A protein surface that mixes charged side chains with exposed nonpolar ones poses an awkward chemical problem. A binder has to cover enough of it to form a complex, yet every polar group that it shields from water needs a new partner. The site examined here, on a glutaredoxin from Myxococcales, presented such a mixture across helices, a strand and adjoining loops.

The target sequence was: MSASIVVYRTRFCPYCIRANFLLKGKGVPFEEIDVSGDLERRAWLREATGQHTVPQIFINDRSIGGYSELSALDRSGQLDRLLAEEPQR

The binder was a nanobody (VHH) with the starting sequence: EVQLVESGGGLVQPGRSLTLSCAASGFTVEKWPMGWYRQAPGKQRELVAAILFGLIRYADSVKGRFTISRDNAKNSIYLQMNSLRPEDTALYYCARSLGFFNPRGLAVWGQGTQVTVSS

Folding the sequences together gives this model.
Amino acid sequence: MSASIVVYRTRFCPYCIRANFLLKGKGVPFEEIDVSGDLERRAWLREATGQHTVPQIFINDRSIGGYSELSALDRSGQLDRLLAEEPQR
Amino acid sequence: EVQLVESGGGLVQPGRSLTLSCAASGFTVEKWPMGWYRQAPGKQRELVAAILFGLIRYADSVKGRFTISRDNAKNSIYLQMNSLRPEDTALYYCARSLGFFNPRGLAVWGQGTQVTVSS
């Protein structure tokens, strides 16, 4: 069973593009949700993540933050471990 | 049943150190956003430190003085508080959340442990 990955993004978002390239390089499936012009979804994201920016990345339904956090997990090897593990309770 | 139990609070003099502990049951701390929060009298609860996998963040007011850590074998998180100041006086809470940056969504809270820093 693979990890669940959802990336919330907007159009013309350089860090969203970087997040996409990183995840594609891992060879794992992930979902992108475009919230451009979606004020209701953007408000939900702010409440769920505590941040106003995109990308916002959820792994196994847990908000990790944005590209900086994804990149840090990748550099430490922790992302590869997380992607290989089953979702935990 | 998910539970969080804090301990290690007390009365200490300024400049001294304390270690807070949070023992978790019903889930694995390693896989969830976990954090320490504090609430001083008359103030809102605020983040002190958060940990998720290898990600760690601190409130600006405690950077360099406090250290959050995790012991997976004991299913616990800790807060090492050095160079304590009177303004660190608060009820300290352990919490599990859904978000590394936002503890409010679906957070599970402990009962709190009091830290008082005074002469």

All structures and binding effects described here were predicted by computation, and none was measured. Each design carried one swap and was compared with the baseline, meaning the best design up to that point. Residues are numbered sequentially along each chain, rather than by an antibody convention, and CDR1 to CDR3 are the nanobody's three binding loops.

## Design 1: Phe100Met

Phe100Met, in the binder's CDR3, was predicted to destabilize the complex relative to the starting design. It exchanged a rigid aromatic ring for a flexible thioether chain. Neither sequence could be placed reliably on the target, so no particular contact explained the difference.

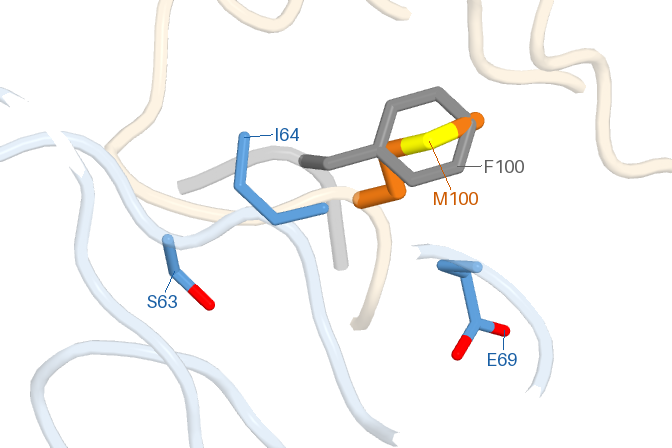
Phe100Met near target Ser63, Ile64 and Glu69, with the old side chain in gray, the new one in orange and target residues in blue. Dashes in these pictures mark polar contacts in a single prediction; only those that persist from model to model count as bonds in the text.

## Design 2: Phe100Asn

At the same position, Phe100Asn was predicted to be damaging. A small polar amide offers much less nonpolar surface than a phenyl ring, which may have mattered, but the binding geometry was again unresolved. The starting design remained the baseline.

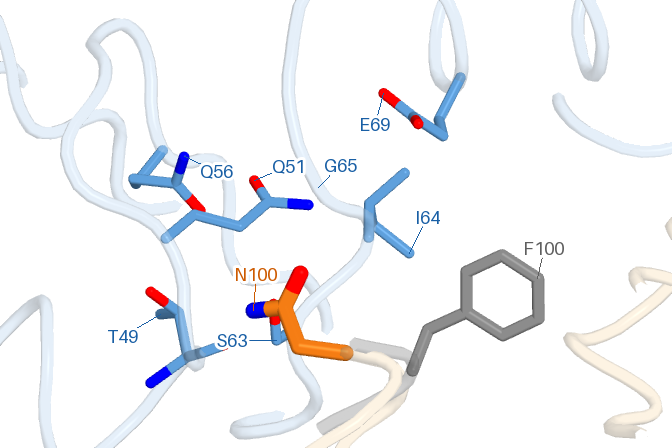
Phe100Asn with target residues including Thr49, Gln51, Ser63, Ile64 and Glu69.

## Design 3: Phe101Asn

The neighboring CDR3 swap, Phe101Asn, was also predicted to destabilize the complex. With no dependable structure before or after, the result suggested only that an amide was a poor substitute for either of the adjacent rings.

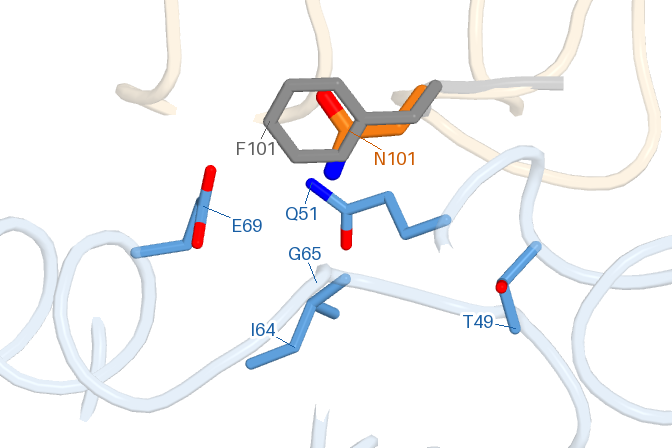
Phe101Asn beside target Thr49, Gln51, Ile64, Gly65 and Glu69.

## Design 4: Phe100Leu

Phe100Leu was predicted to be damaging as well. Leucine preserved the hydrophobic character of this CDR3 position, so the three replacements together hinted that the ring's size or flat shape mattered. The binder's placement remained too uncertain to confirm this, and Phe100 was kept.

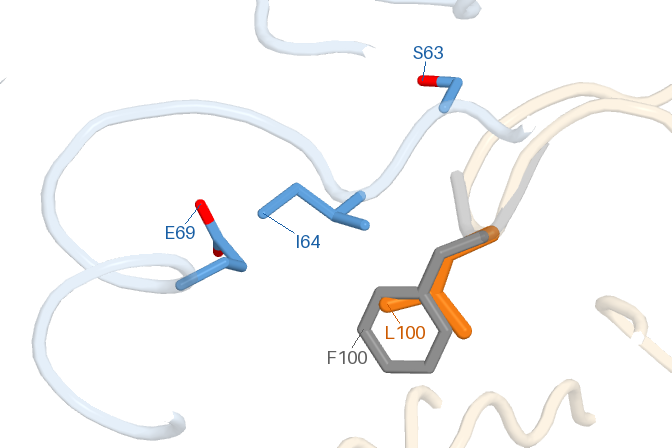
Phe100Leu with target Ser63, Ile64 and Glu69.

## Design 5: Phe53Leu

In CDR2, Phe53Leu was predicted to destabilize the complex. A branched aliphatic side chain replaced the ring, but neither version had a trustworthy binding mode from which to draw a reason. The baseline was unchanged.

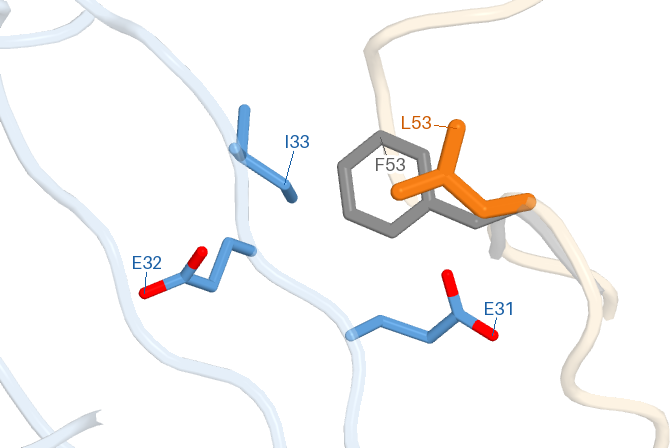
Phe53Leu near target Glu31, Glu32 and Ile33, with the old binder superimposed on the new pose.

## Design 6: Lys31Ser

Lys31Ser, in CDR1, was predicted to stabilize the complex greatly. Whereas the lysine version had no well-defined position on the target, the serine version settled into one. Binder Ser31 formed a hydrogen bond through its backbone to target Arg62, and another to target Glu85.

A short, neutral hydroxyl side chain plausibly suited this charged spot. Lysine might in principle have paired with the glutamate, but it would also have brought bulk and positive charge close to the arginine. This design became the baseline.

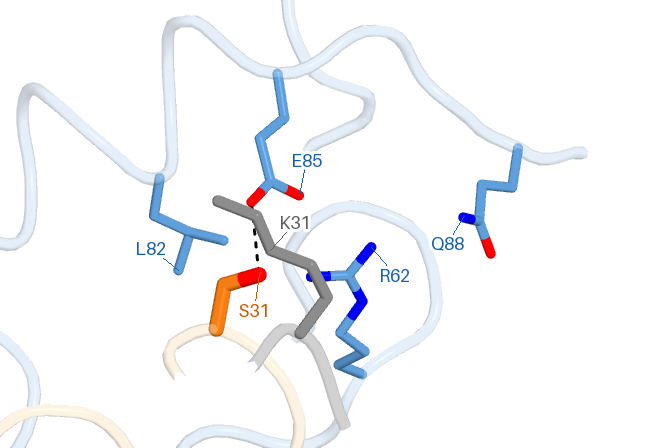
Lys31Ser among target Arg62, Leu82, Glu85 and Gln88.

## Design 7: Phe53Met

Added to the Ser31 baseline, Phe53Met was predicted to be advantageous. The CDR2 phenylalanine had rested against target Leu73, Gln78, Arg81 and Leu82, and methionine touched the same four helical residues. Elsewhere, binder Phe100 gained a contact with target Glu69.

Because the partners of position 53 were unchanged, the benefit may have come from fit: an unbranched nonpolar chain can adapt to leucines and to the aliphatic parts of glutamine and arginine more freely than a ring can. Met53 was carried forward with Ser31.

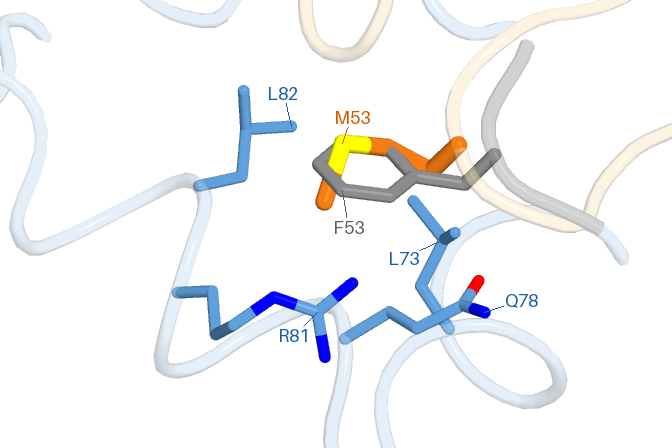
Phe53Met against target Leu73, Gln78, Arg81 and Leu82.

## Design 8: Ser31Lys

The reverse CDR1 swap, Ser31Lys, was predicted to be severely damaging. In the baseline, Ser31 made hydrogen bonds to target Arg62 and Glu85, in addition to its backbone bond to Arg62. With lysine restored, the binder could no longer be placed with confidence. Met53 evidently did not compensate for a long cationic residue at position 31, and serine was retained.

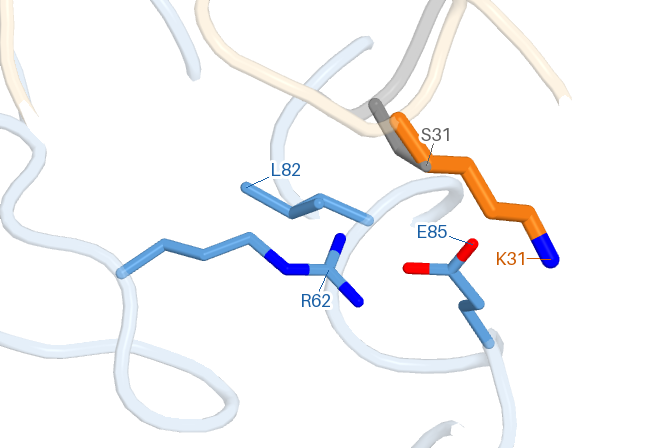
Ser31Lys overlaid on the earlier design's pose, with target Arg62, Leu82 and Glu85.

## Design 9: Gly99Asp

Gly99Asp, in CDR3, was predicted to destabilize the complex strongly. Glycine had only grazed target Ser63, yet the aspartate variant lacked any reliable binding mode. One interpretation was that the loop lay too close to the target to accommodate a carboxylate, which is costly to remove from water without a partner. The swap was not kept.

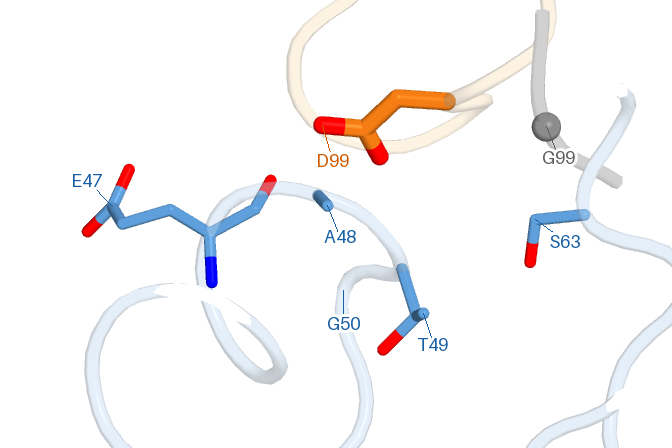
Gly99Asp overlaid on the earlier design's pose, with target Glu47, Ala48, Thr49, Gly50 and Ser63.

## Design 10: Phe101Val

The prediction for Phe101Val was a large destabilization of the complex. The CDR3 ring had spanned target Gln51, Gly65 and Glu69, whereas valine kept only the contact with Glu69. Binder Asn102 also lost its hydrogen bond to the backbone of target Glu47. The ring therefore appeared both to bridge separate parts of the target and to help position the next residue, roles for which valine was probably too short. Phe101 stayed.

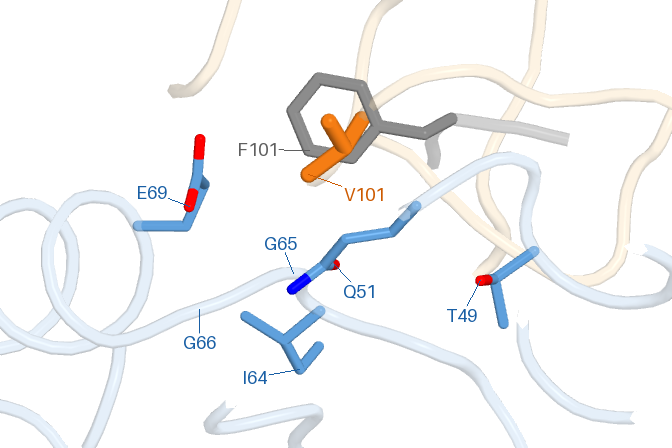
Phe101Val with target residues including Thr49, Gln51, Gly65 and Glu69.

## Design 11: Trp32Tyr

Trp32Tyr, an exchange of aromatic residues in CDR1, was predicted to be damaging. Both side chains lay against target Arg62, so the contacts alone did not explain the outcome. The larger indole generally makes a stronger cation–π interaction with arginine than a phenol does, which may have favored the tryptophan of the baseline.

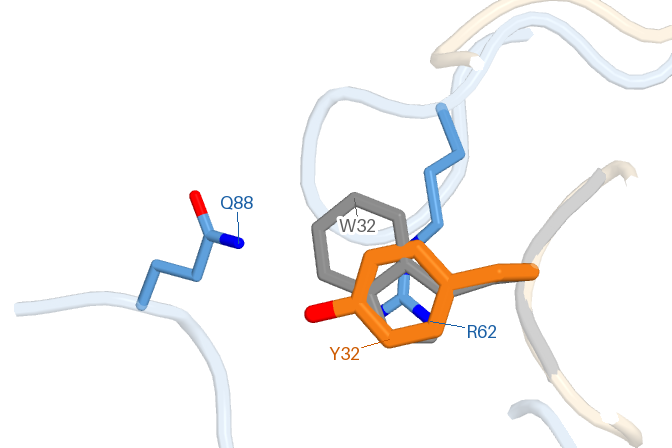
Trp32Tyr beside target Arg62 and Gln88.

## Design 12: Met53Lys

In CDR2, Met53Lys was predicted to destabilize the complex sharply. Methionine had nestled among target Leu73, Gln78, Arg81 and Leu82, while the lysine variant had no convincing placement. Since both side chains are long and flexible, charge was the likely cause: an ammonium group would have sat beside two leucines and an arginine. The baseline kept Met53.

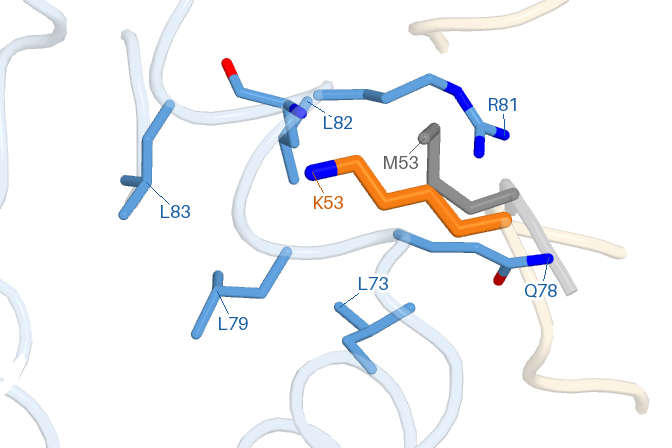
Met53Lys overlaid on the earlier design's pose, with target residues including Leu73, Gln78, Arg81 and Leu82.

## Design 13: Leu98Gln

Leu98Gln was predicted to be tolerated, leaving stability essentially unchanged. Both residues at this CDR3 position formed a main-chain hydrogen bond with the backbone of target Ser63. That bond needs no particular side chain, which probably explained why a polar residue could stand in for a nonpolar one. With no clear gain, the baseline retained leucine.

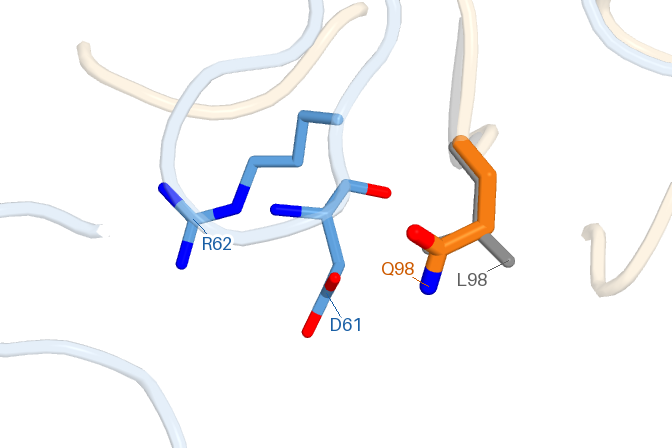
Leu98Gln near target Asp61 and Arg62.

## Design 14: Trp32Ser

Trp32Ser was predicted to destabilize the complex. The CDR1 tryptophan's packing against target Arg62 disappeared, and serine made no persistent target contact. Binder Ser31 also lost a hydrogen bond to Arg62, while binder Arg96 now lay close to that same positive residue. The indole may thus have organized the surroundings of the arginine as well as covering it. Trp32 was kept.

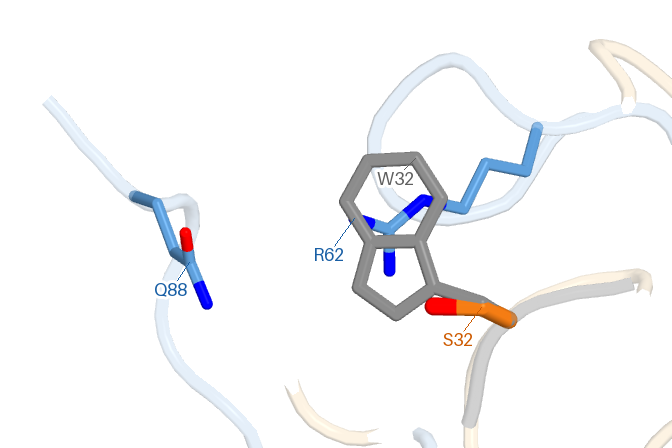
Trp32Ser with target Arg62 and Gln88.

## Design 15: Leu55Phe

The CDR2 swap Leu55Phe was predicted to be highly damaging. Leucine had contacted Glu69 and Leu73 on a target helix, but with phenylalanine the binder's orientation became uncertain. Both residues are hydrophobic, so the larger, more rigid ring was probably a poor steric match. Leu55 remained in the baseline.

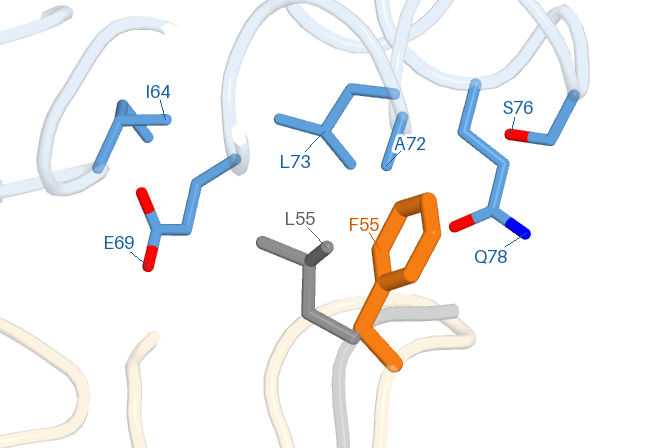
Leu55Phe overlaid on the earlier design's pose, with target residues including Ile64, Glu69, Ala72 and Leu73.

## Design 16: Gly99Ala

Gly99Ala was predicted to stabilize the complex. In place of glycine's marginal contact with target Ser63, alanine packed against target Thr49, although neighboring binder Phe100 lost its contact with target Glu69. A methyl group may have filled a small space unsuited to the larger, charged aspartate, and it may also have restricted the flexibility of CDR3. The swap was adopted.

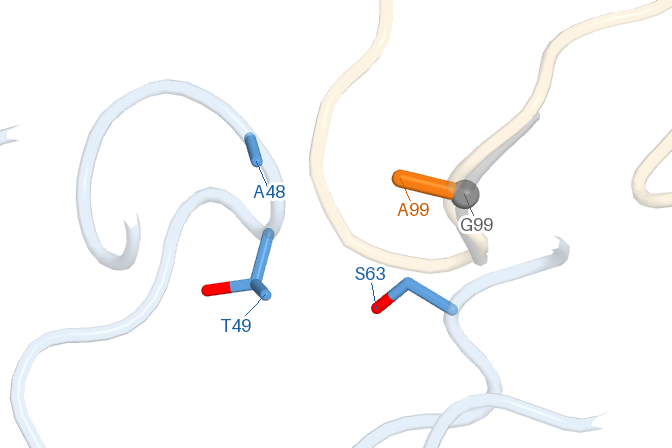
Gly99Ala beside target Ala48, Thr49 and Ser63.

## The resulting interface

The best design overall combined Lys31Ser, Phe53Met and Gly99Ala. It had a confidently modelled interface and was predicted to form a far more stable complex than the starting design.

Its sequence was: EVQLVESGGGLVQPGRSLTLSCAASGFTVESWPMGWYRQAPGKQRELVAAILMGLIRYADSVKGRFTISRDNAKNSIYLQMNSLRPEDTALYYCARSLAFFNPRGLAVWGQGTQVTVSS

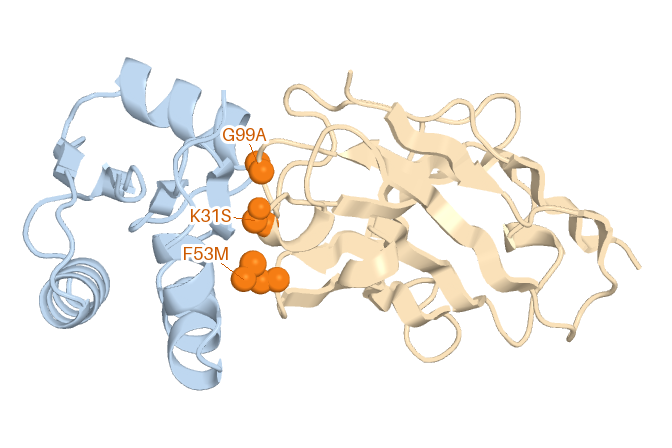
The whole final complex, with the target in pale blue, the binder in pale orange and the side chains that differ from the start as orange spheres.

In CDR1, the predictions favored an arrangement built around target Arg62. A small, neutral hydrogen-bonding residue at binder position 31 engaged both Arg62 and target Glu85, while a large aromatic at position 32 covered the arginine. Binder Pro33 also touched Arg62, and binder Glu30 formed a salt bridge with target Arg81, although neither position was varied.

In CDR2, they favored nonpolar side chains of closely matched shape: flexible methionine at position 53 against target Leu73 and Leu82, and leucine at position 55. Two untested binder residues added support, Leu52 by contacting target Ile64 and Gly54 through a backbone hydrogen bond to target Gln78.

In CDR3, binder residues 98 and 100 paired through their backbones with target Ser63, and position 98 accepted either leucine or glutamine. The predictions favored alanine at 99 and phenylalanine at 101, next to the bond from binder Asn102 to the backbone of target Glu47. They also favored Phe100, which lay against target Ile64, though its alternatives were compared only while the binding mode was uncertain.

The features to avoid, according to the predictions, were positive charge at binder positions 31 and 53, a carboxylate at 99, a bulky ring at 55, and smaller replacements for Trp32 and Phe101.